Biochemist: Which surface of the target does this nanobody cover?

Structural biologist: A mostly helical face of a plasmid stabilization protein from Candidatus Uhrbacteria, with nonpolar patches among polar and charged side chains. Every structure and shift in binding here comes from computation, not experiment.

Biochemist: The target sequence is: MASRLAVAPLALRDTLAIARYIARDNPDAAVSFITALETTGHALAEMSEMGRRLAFQHPALHNVRHMRVSRAFSAYLIFYRPVHKGVEMIRVLHGARDFPSLFKTER

The starting nanobody is: EVQLQASGGGLVQPGGSLRLSCAASGISLSSYITSWYRQAPGKQREVVATIFSFGIPIYQDSVEGRFTISRDMAKNTVYLQMNSLKPEDTAVYFCNARLSRNDREQYWGQGTQVTVSS

Structure prediction before any mutation:
């Protein structure tokens, strides 16, 4: 059974920026981050209700949930929404960021 | 049996180019995160390039702009095109594949030597 994991352009940009940031200090940790992210994303694709709904309302974020990246990378959150037979990752952000302000700024 | 067969190493002058290949059997690379690592004498193994299971690459700063990782899914092979080679690129290069759905499943190829010397 193949559930679909889609990656929106901003989520891809987020992922690359984080992986490059980590790689400057520890290239192996960047590979581990990519691995943990894909593993978590596939788990969400299999069970899209695992993540928490957003605590704030925003018209562009209808039906969005979030889940921490697994293992050593739990400071990072995957923001996603259910789609047909899977999920779409829409952002990947550090958990200390101000999410409501960040989504407004990203217009 | 899963095998990763790395090849394409050799002796090259500074500024030269080499293309490394890693042919996979027993797995489909489309489900794997694939990386090239290198290890110079007396140093720890380090990752130089990684390509996500969905085809997007990332590079170590020291090789970005000079190295290109790519895949040919028809041949189930990952490549590392290495241009503008420098003596500090001298190392044994290894390919690695990690299953994107389960980070405990991974495979290593044998090394291929790259020597950059005048």
């Amino acid at each position: 059974m193949a559930s679909r994991l889609a990656v929106a352009p901003l989520a891809l940009r987020d992922t690359l920026a984080i992986a490059r940031y980590i790689a400057r200090d520890n290239p192996d940790a960047a590979v581990s981050f990519i691995t943990a992210l894909e593993t978590t994303g596939h788990a969400l694709a299999e069970m899209s209700e695992m993540g928490r709904r957003l605590a704030f309302q925003h018209p562009a974020l209808h039906n969005v949930r979030h889940m921490r990246v697994s293992r050593a990378f739990s400071a990072y959150l995957i923001f996603y929404r259910p789609v047909h037979k899977g999920v779409e990752m829409i952002r990947v952000l550090h958990g200390a960021r101000d999410f409501p302000s960040l989504f407004k700024t990203e217009r | 049996e899963v095998q990763l067969q790395a090849s394409g190493g050799g002796l090259v002058q500074p500024g030269g180019s080499l293309r490394l290949s890693c042919a996979a059997s027993g797995i489909s690379l489309s489900s794997y995160i694939t990386s090239w690592y290198r290890q110079a004498p007396g140093k720890q193994r380090e990752v130089v390039a990684t390509i996500f299971s969905f085809g997007i690459p990332i590079y170590q700063d020291s090789v970005e702009g000079r190295f290109t990782i790519s895949r040919d899914m028809a041949k189930n092979t990952v490549y590392l095109q290495m241009n503008s080679l420098k003596p500090e690129d001298t190392a044994v290069y290894f390919c690695n594949a990690r299953l994107s759905r389960n980070d405990r499943e991974q495979y290593w190829g044998q090394g291929t030597q790259v020597t950059v010397s005048s």

Numbering runs sequentially along each chain, not by an antibody scheme. Mutations are always in the nanobody, and each mutant is compared with the template, the best design so far. What about Phe54→Asn + Ile58→Asn in CDR2, with Ser100→Ile in CDR3?

Structural biologist: The starting design has no reliable pose, so their original contacts are unknown. Computed binding goes down, and the mutant cannot be placed reliably either.

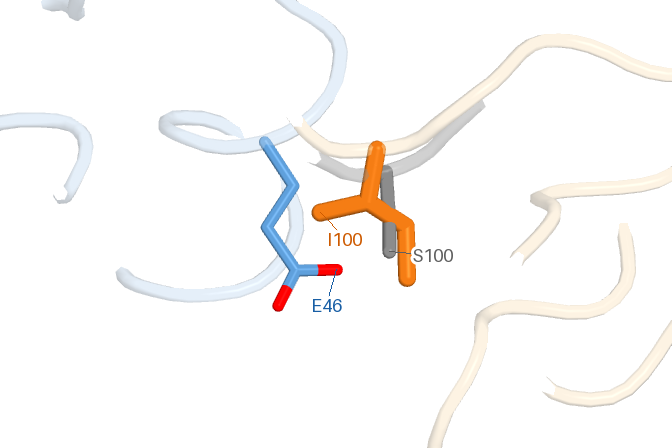
Ser100→Ile near target Glu46, the old binder laid onto the new pose, with the old side chain gray, the new orange and target residues blue. Throughout, dashed lines are the polar contacts of just the one model drawn; the description keeps to bonds found in a majority of the models.

Biochemist: And Arg101→Tyr in CDR3?

Structural biologist: Arg101's partners are equally uncertain. This is expected to be a weaker binder, with no dependable pose to say why.

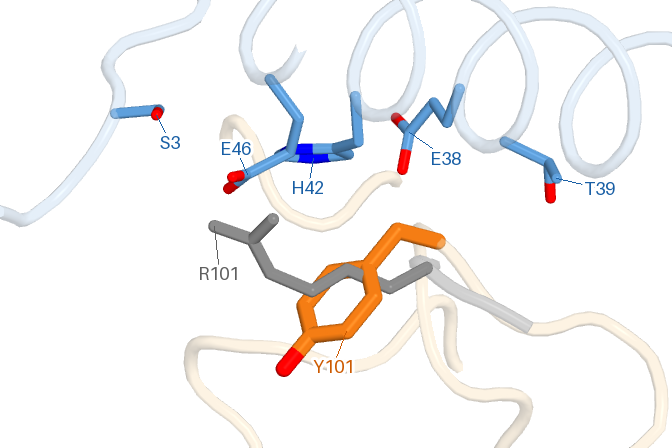
Arg101→Tyr with target Thr39, His42 and Glu46.

Biochemist: Ser100→Tyr + Asn102→Tyr + Asp103→Thr, in the same loop?

Structural biologist: Again I can't assign the old contacts. Computed binding falls, and the placement stays unresolved.

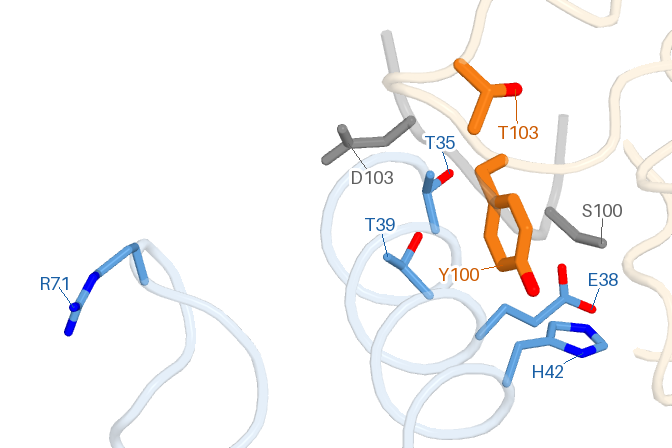
Ser100→Tyr + Asp103→Thr with target Thr35, Glu38, His42 and Arg71.

Biochemist: What does Ile58→Leu do?

Structural biologist: Ile58 has no established partner. The mutant is expected to be a stronger binder and becomes the template. A credible pose emerges, with Leu58 against target Arg20. Leucine branches farther from the backbone, which may suit the nonpolar stem of that arginine.

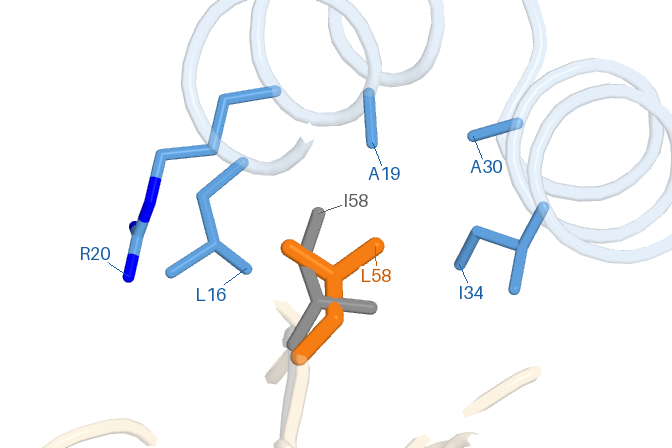
Ile58→Leu with target Leu16, Ala19, Arg20 and Ala30.

Biochemist: Ser53→His, in CDR2?

Structural biologist: Ser53 hydrogen-bonds to target Glu38, both through the backbone and through its hydroxyl. Computed binding drops sharply, and the pose becomes uncertain. A ring probably cannot reproduce that short-range fit.

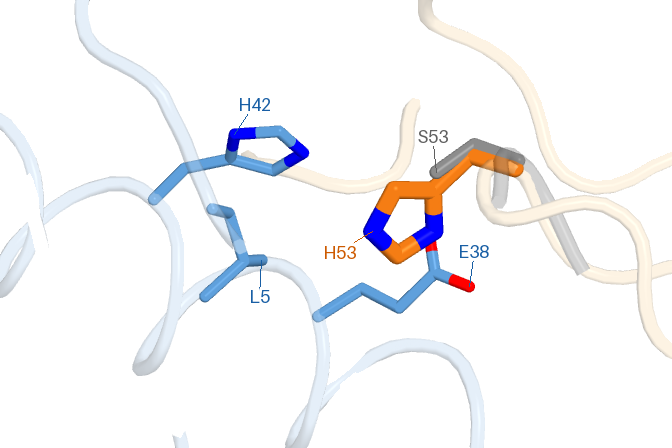
Ser53→His laid onto the earlier pose, with target Leu5, Glu38 and His42.

Biochemist: Phe54→Ile by itself?

Structural biologist: Phe54 rests on target Val7 and Glu38. A weaker binder is expected. Ile54 keeps only Val7, perhaps because it reaches less far in this setting.

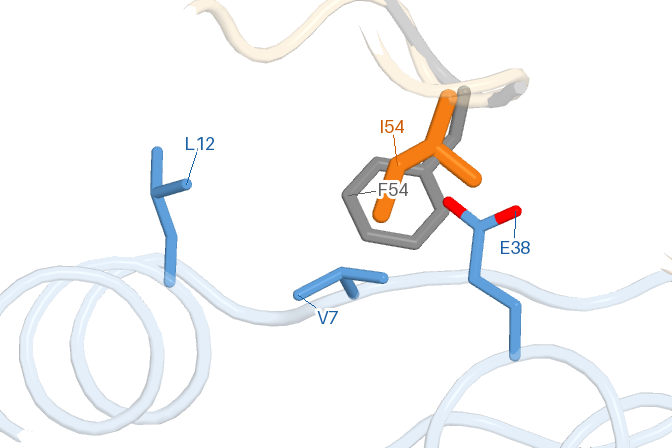
Phe54→Ile with target Val7, Leu12 and Glu38.

Biochemist: How about Ser100→Ala?

Structural biologist: Ser100 hydrogen-bonds to target Glu38 and makes backbone hydrogen bonds with target Thr39. Computed binding hardly moves, so the template stays. Alanine retains the Thr39 bonds and leans on Glu38, suggesting the hydroxyl is dispensable here.

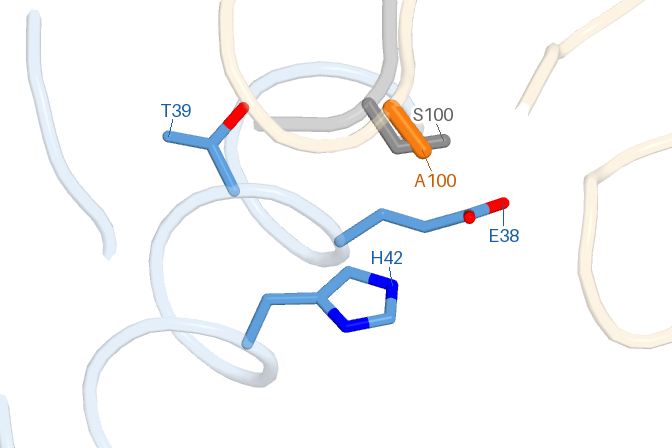
Ser100→Ala with target Glu38, Thr39 and His42.

Biochemist: Leu58→Met?

Structural biologist: Leu58 lies against target Arg20. With methionine, a much weaker binder is expected, and no trustworthy pose remains. All the more reason to suspect that shape matters here, since isoleucine, leucine and methionine are all nonpolar.

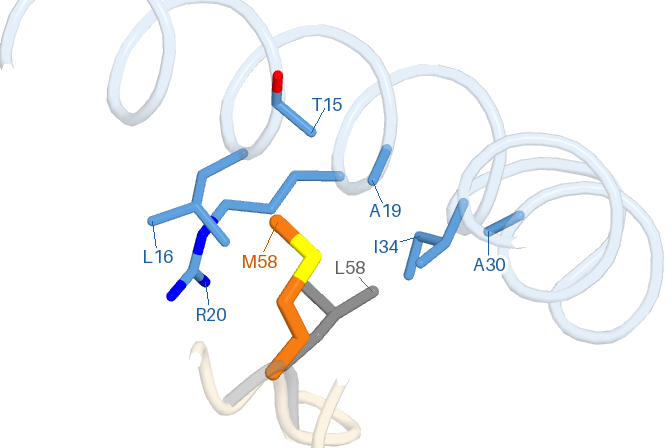
Leu58→Met laid onto the earlier pose, with target Ala19, Arg20 and Ala30.

Biochemist: Could Ser53→Arg pair with target Glu38?

Structural biologist: It replaces the serine hydrogen-bonded to that glutamate. Computed binding goes far down, leaving no reliable pose. Opposite charge apparently cannot compensate for the extra length.

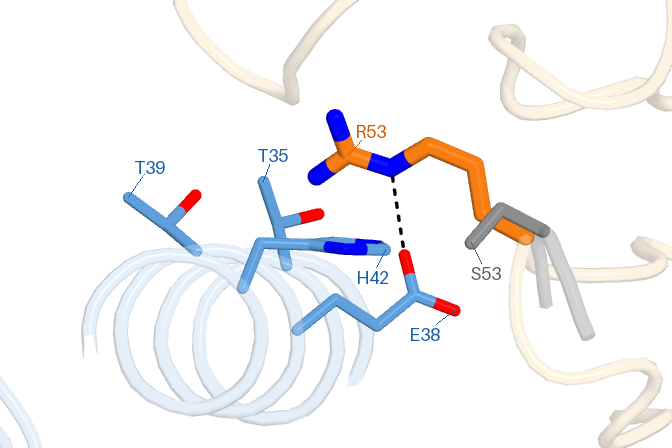
Ser53→Arg with target Glu38, Thr39 and His42.

Biochemist: What about Phe52→Ser + Phe54→Ile + Asp103→Ala?

Structural biologist: Phe52 sits on target Thr15 and Ile34, and Phe54 on Val7 and Glu38. Asp103 touches target Thr35 and forms a salt bridge with Arg71. This mutant is expected to be a much stronger binder, and it is the new template. Ser52 hydrogen-bonds to target Glu38, Ile54 contacts Val7, and Ala103 just grazes Thr35. The nanobody's Ser100 also gains a hydrogen bond to target His42. Less bulk and another hydroxyl may seat CDR2 better, but no single mutation can take the credit, and Ile54 alone lowers computed binding.

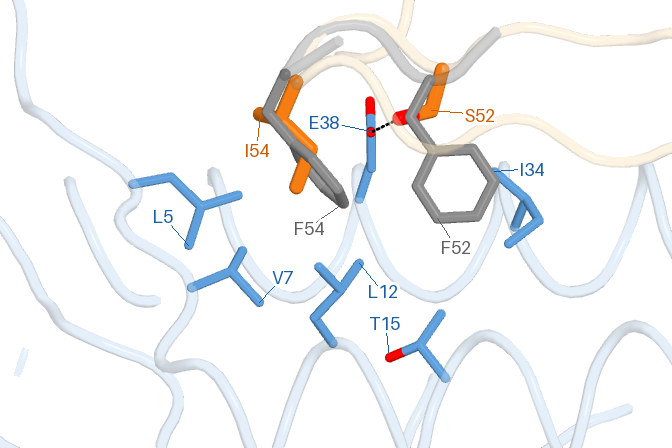
Phe52→Ser + Phe54→Ile with target Val7, Thr15, Ile34 and Glu38.

Biochemist: And Arg101→Lys?

Structural biologist: Arg101 lies along target His42 and forms a salt bridge with Glu46. Computed binding is essentially unchanged, and arginine stays. Lysine keeps the His42 contact without the bridge, so that ion pair may add little.

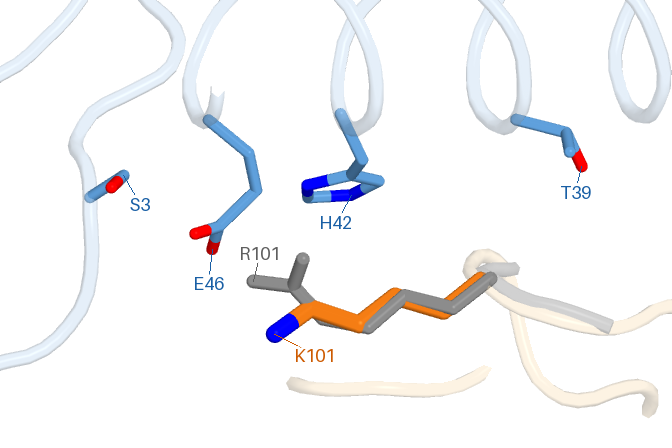
Arg101→Lys with target His42 and Glu46.

Biochemist: Ser53→Met on this template?

Structural biologist: Ser53 still holds target Glu38 by backbone and hydroxyl. Expect a far weaker binder. Met53 keeps the backbone bond and meets target His42. The nanobody's Tyr37 and Arg98 gain hydrogen bonds to target Asp28 and Ser32, but its Ile56, Leu58 and Ser100 lose target Leu16, Arg20 and His42, respectively. The longer side chain seems to shift the whole binder.

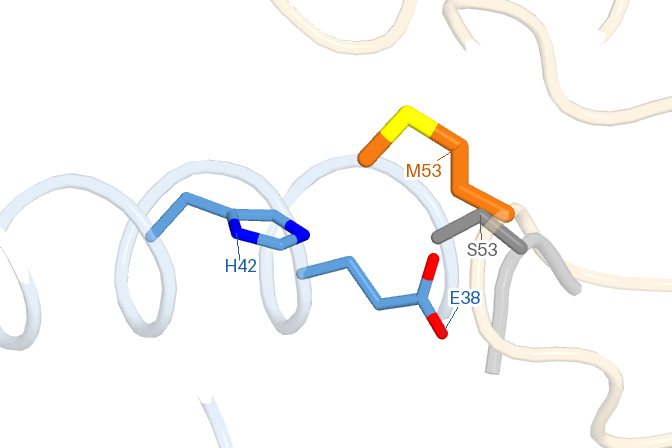
Ser53→Met with target Glu38 and His42.

Biochemist: Ser52→Ile + Ser53→Gln + Ile56→His?

Structural biologist: Both serines bond to target Glu38, while Ile56 covers target Leu12 and Leu16. Computed binding plunges, and the pose is no longer credible. Losing both hydroxyls and putting a polar ring on a nonpolar patch could each contribute.

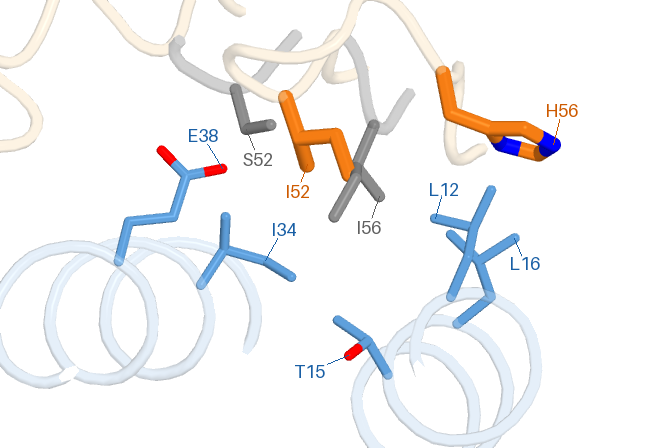
Ser52→Ile + Ile56→His with target Leu12, Leu16, Ile34 and Glu38.

Biochemist: Ser53→Arg + Arg98→Gly + Ser100→Val?

Structural biologist: Ser53 bonds to target Glu38, Arg98 brushes target Val31 and Thr35, and Ser100 bonds to target Thr39 and His42. A much weaker binder is expected, with no settled pose. Arg53 may be explanation enough, given its effect alone.

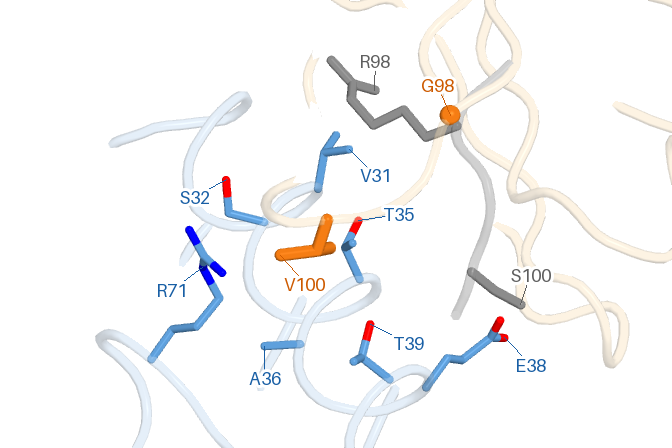
Arg98→Gly + Ser100→Val laid onto the earlier pose, with target Val31, Thr35 and Thr39.

Biochemist: Thr50→Ser + Ile56→Asp + Leu58→Phe, all in CDR2?

Structural biologist: Thr50 touches target Val31, Ile56 covers Leu12 and Leu16, and Leu58 meets Ala19, Arg20 and Ala30. Computed binding goes down steeply. Ser50 has no lasting contact, Asp56 keeps only Leu12, and Phe58 trades Ala30 for Ile34. The nanobody's Arg104 also approaches the like-charged target Arg71. A carboxylate against leucine is a plausible cost, though it isn't isolated.

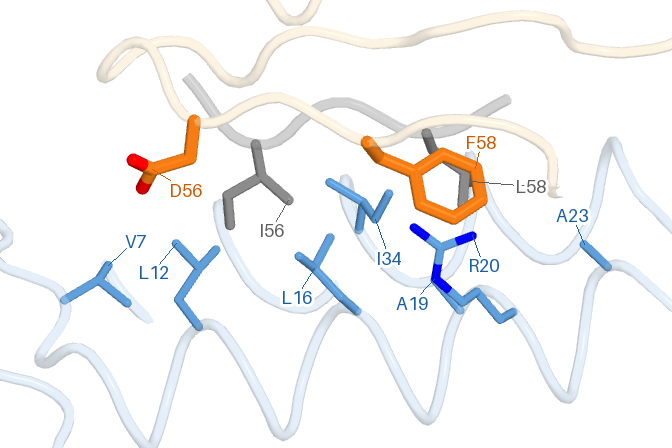
Ile56→Asp + Leu58→Phe with target Leu12, Leu16, Arg20 and Ile34.

Biochemist: What happens with Pro57→Ala?

Structural biologist: Pro57, in CDR2, only skims target Leu16. Computed binding goes up, and this becomes the template. Alanine makes the same faint contact, but neighboring Ile56 now reaches target Thr15. Removing proline's backbone constraint may let the loop settle.

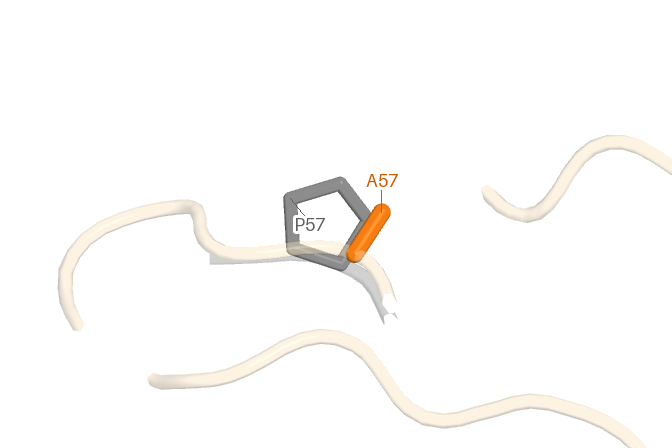
Pro57→Ala, with no target residue near enough to be drawn.

Biochemist: Ser53→Trp + Leu58→Phe + Arg101→Phe?

Structural biologist: Ser53 bonds to target Glu38, Leu58 meets target Ala19, Arg20 and Ala30, and Arg101 engages target His42 and Glu46. The mutant is expected to be a far weaker binder. Trp53 keeps the backbone bond and presses on Glu38 and His42, Phe58 spreads onto Leu16, Ala23 and Ile34, and Phe101 loses the salt bridge. The nanobody's Ile33 and Ile54 lose contacts with target Glu38, and Ile54 swaps target Val7 for Leu5. The Tyr37 and Arg98 bonds seen with Met53 return, hinting at a similar displacement.

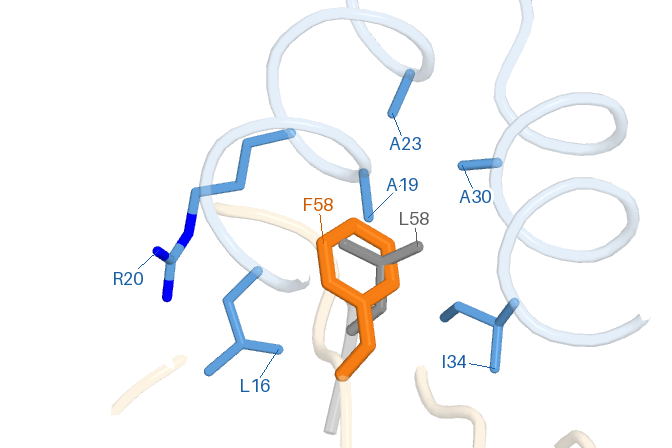
Leu58→Phe with target Leu16, Ala19, Arg20, Ala23, Ala30 and Ile34.

Biochemist: Which design is best overall?

Structural biologist: The one carrying Phe52→Ser + Phe54→Ile + Pro57→Ala + Ile58→Leu + Asp103→Ala. It has a confidently modelled interface and is expected to be a much stronger binder than the start.

Its sequence is: EVQLQASGGGLVQPGGSLRLSCAASGISLSSYITSWYRQAPGKQREVVATISSIGIALYQDSVEGRFTISRDMAKNTVYLQMNSLKPEDTAVYFCNARLSRNAREQYWGQGTQVTVSS

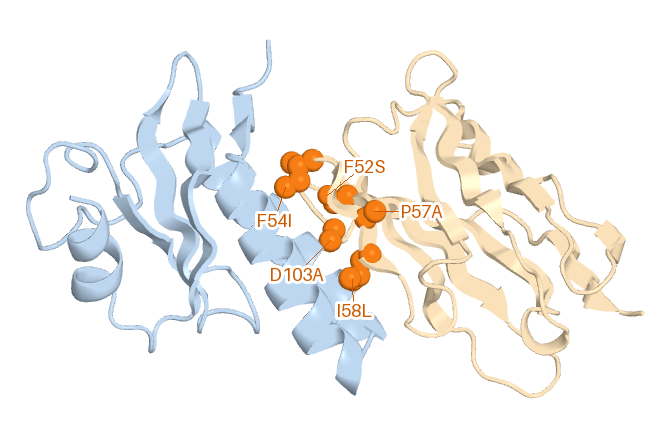
The final complex, target pale blue and nanobody pale orange, with side chains that differ from the start as orange spheres.

Biochemist: So what does this target want from a binder?

Structural biologist: The predictions favor small hydroxyl side chains at nanobody positions 52 and 53, bonding to target Glu38. Around them they favor aliphatic packing: Ile54 on target Val7 and Glu38, Ile56 on Leu12, Thr15 and Ile34, and leucine specifically at 58, on Ala19, Arg20 and Ala30. Alanine beats proline at 57.

The nanobody's unvaried Ile33 and Val47 cover the target around Ile34 and Val31, and its Glu64 pairs with target Arg20. In CDR3, a small residue at 100 makes backbone bonds with target Thr39, and arginine or lysine at 101 lies on target His42.

Above all, the predictions argue against bulk at 53. Methionine at 58 also fares badly, as do polar residues at 56 and phenylalanine at 58, though those appear only in combinations.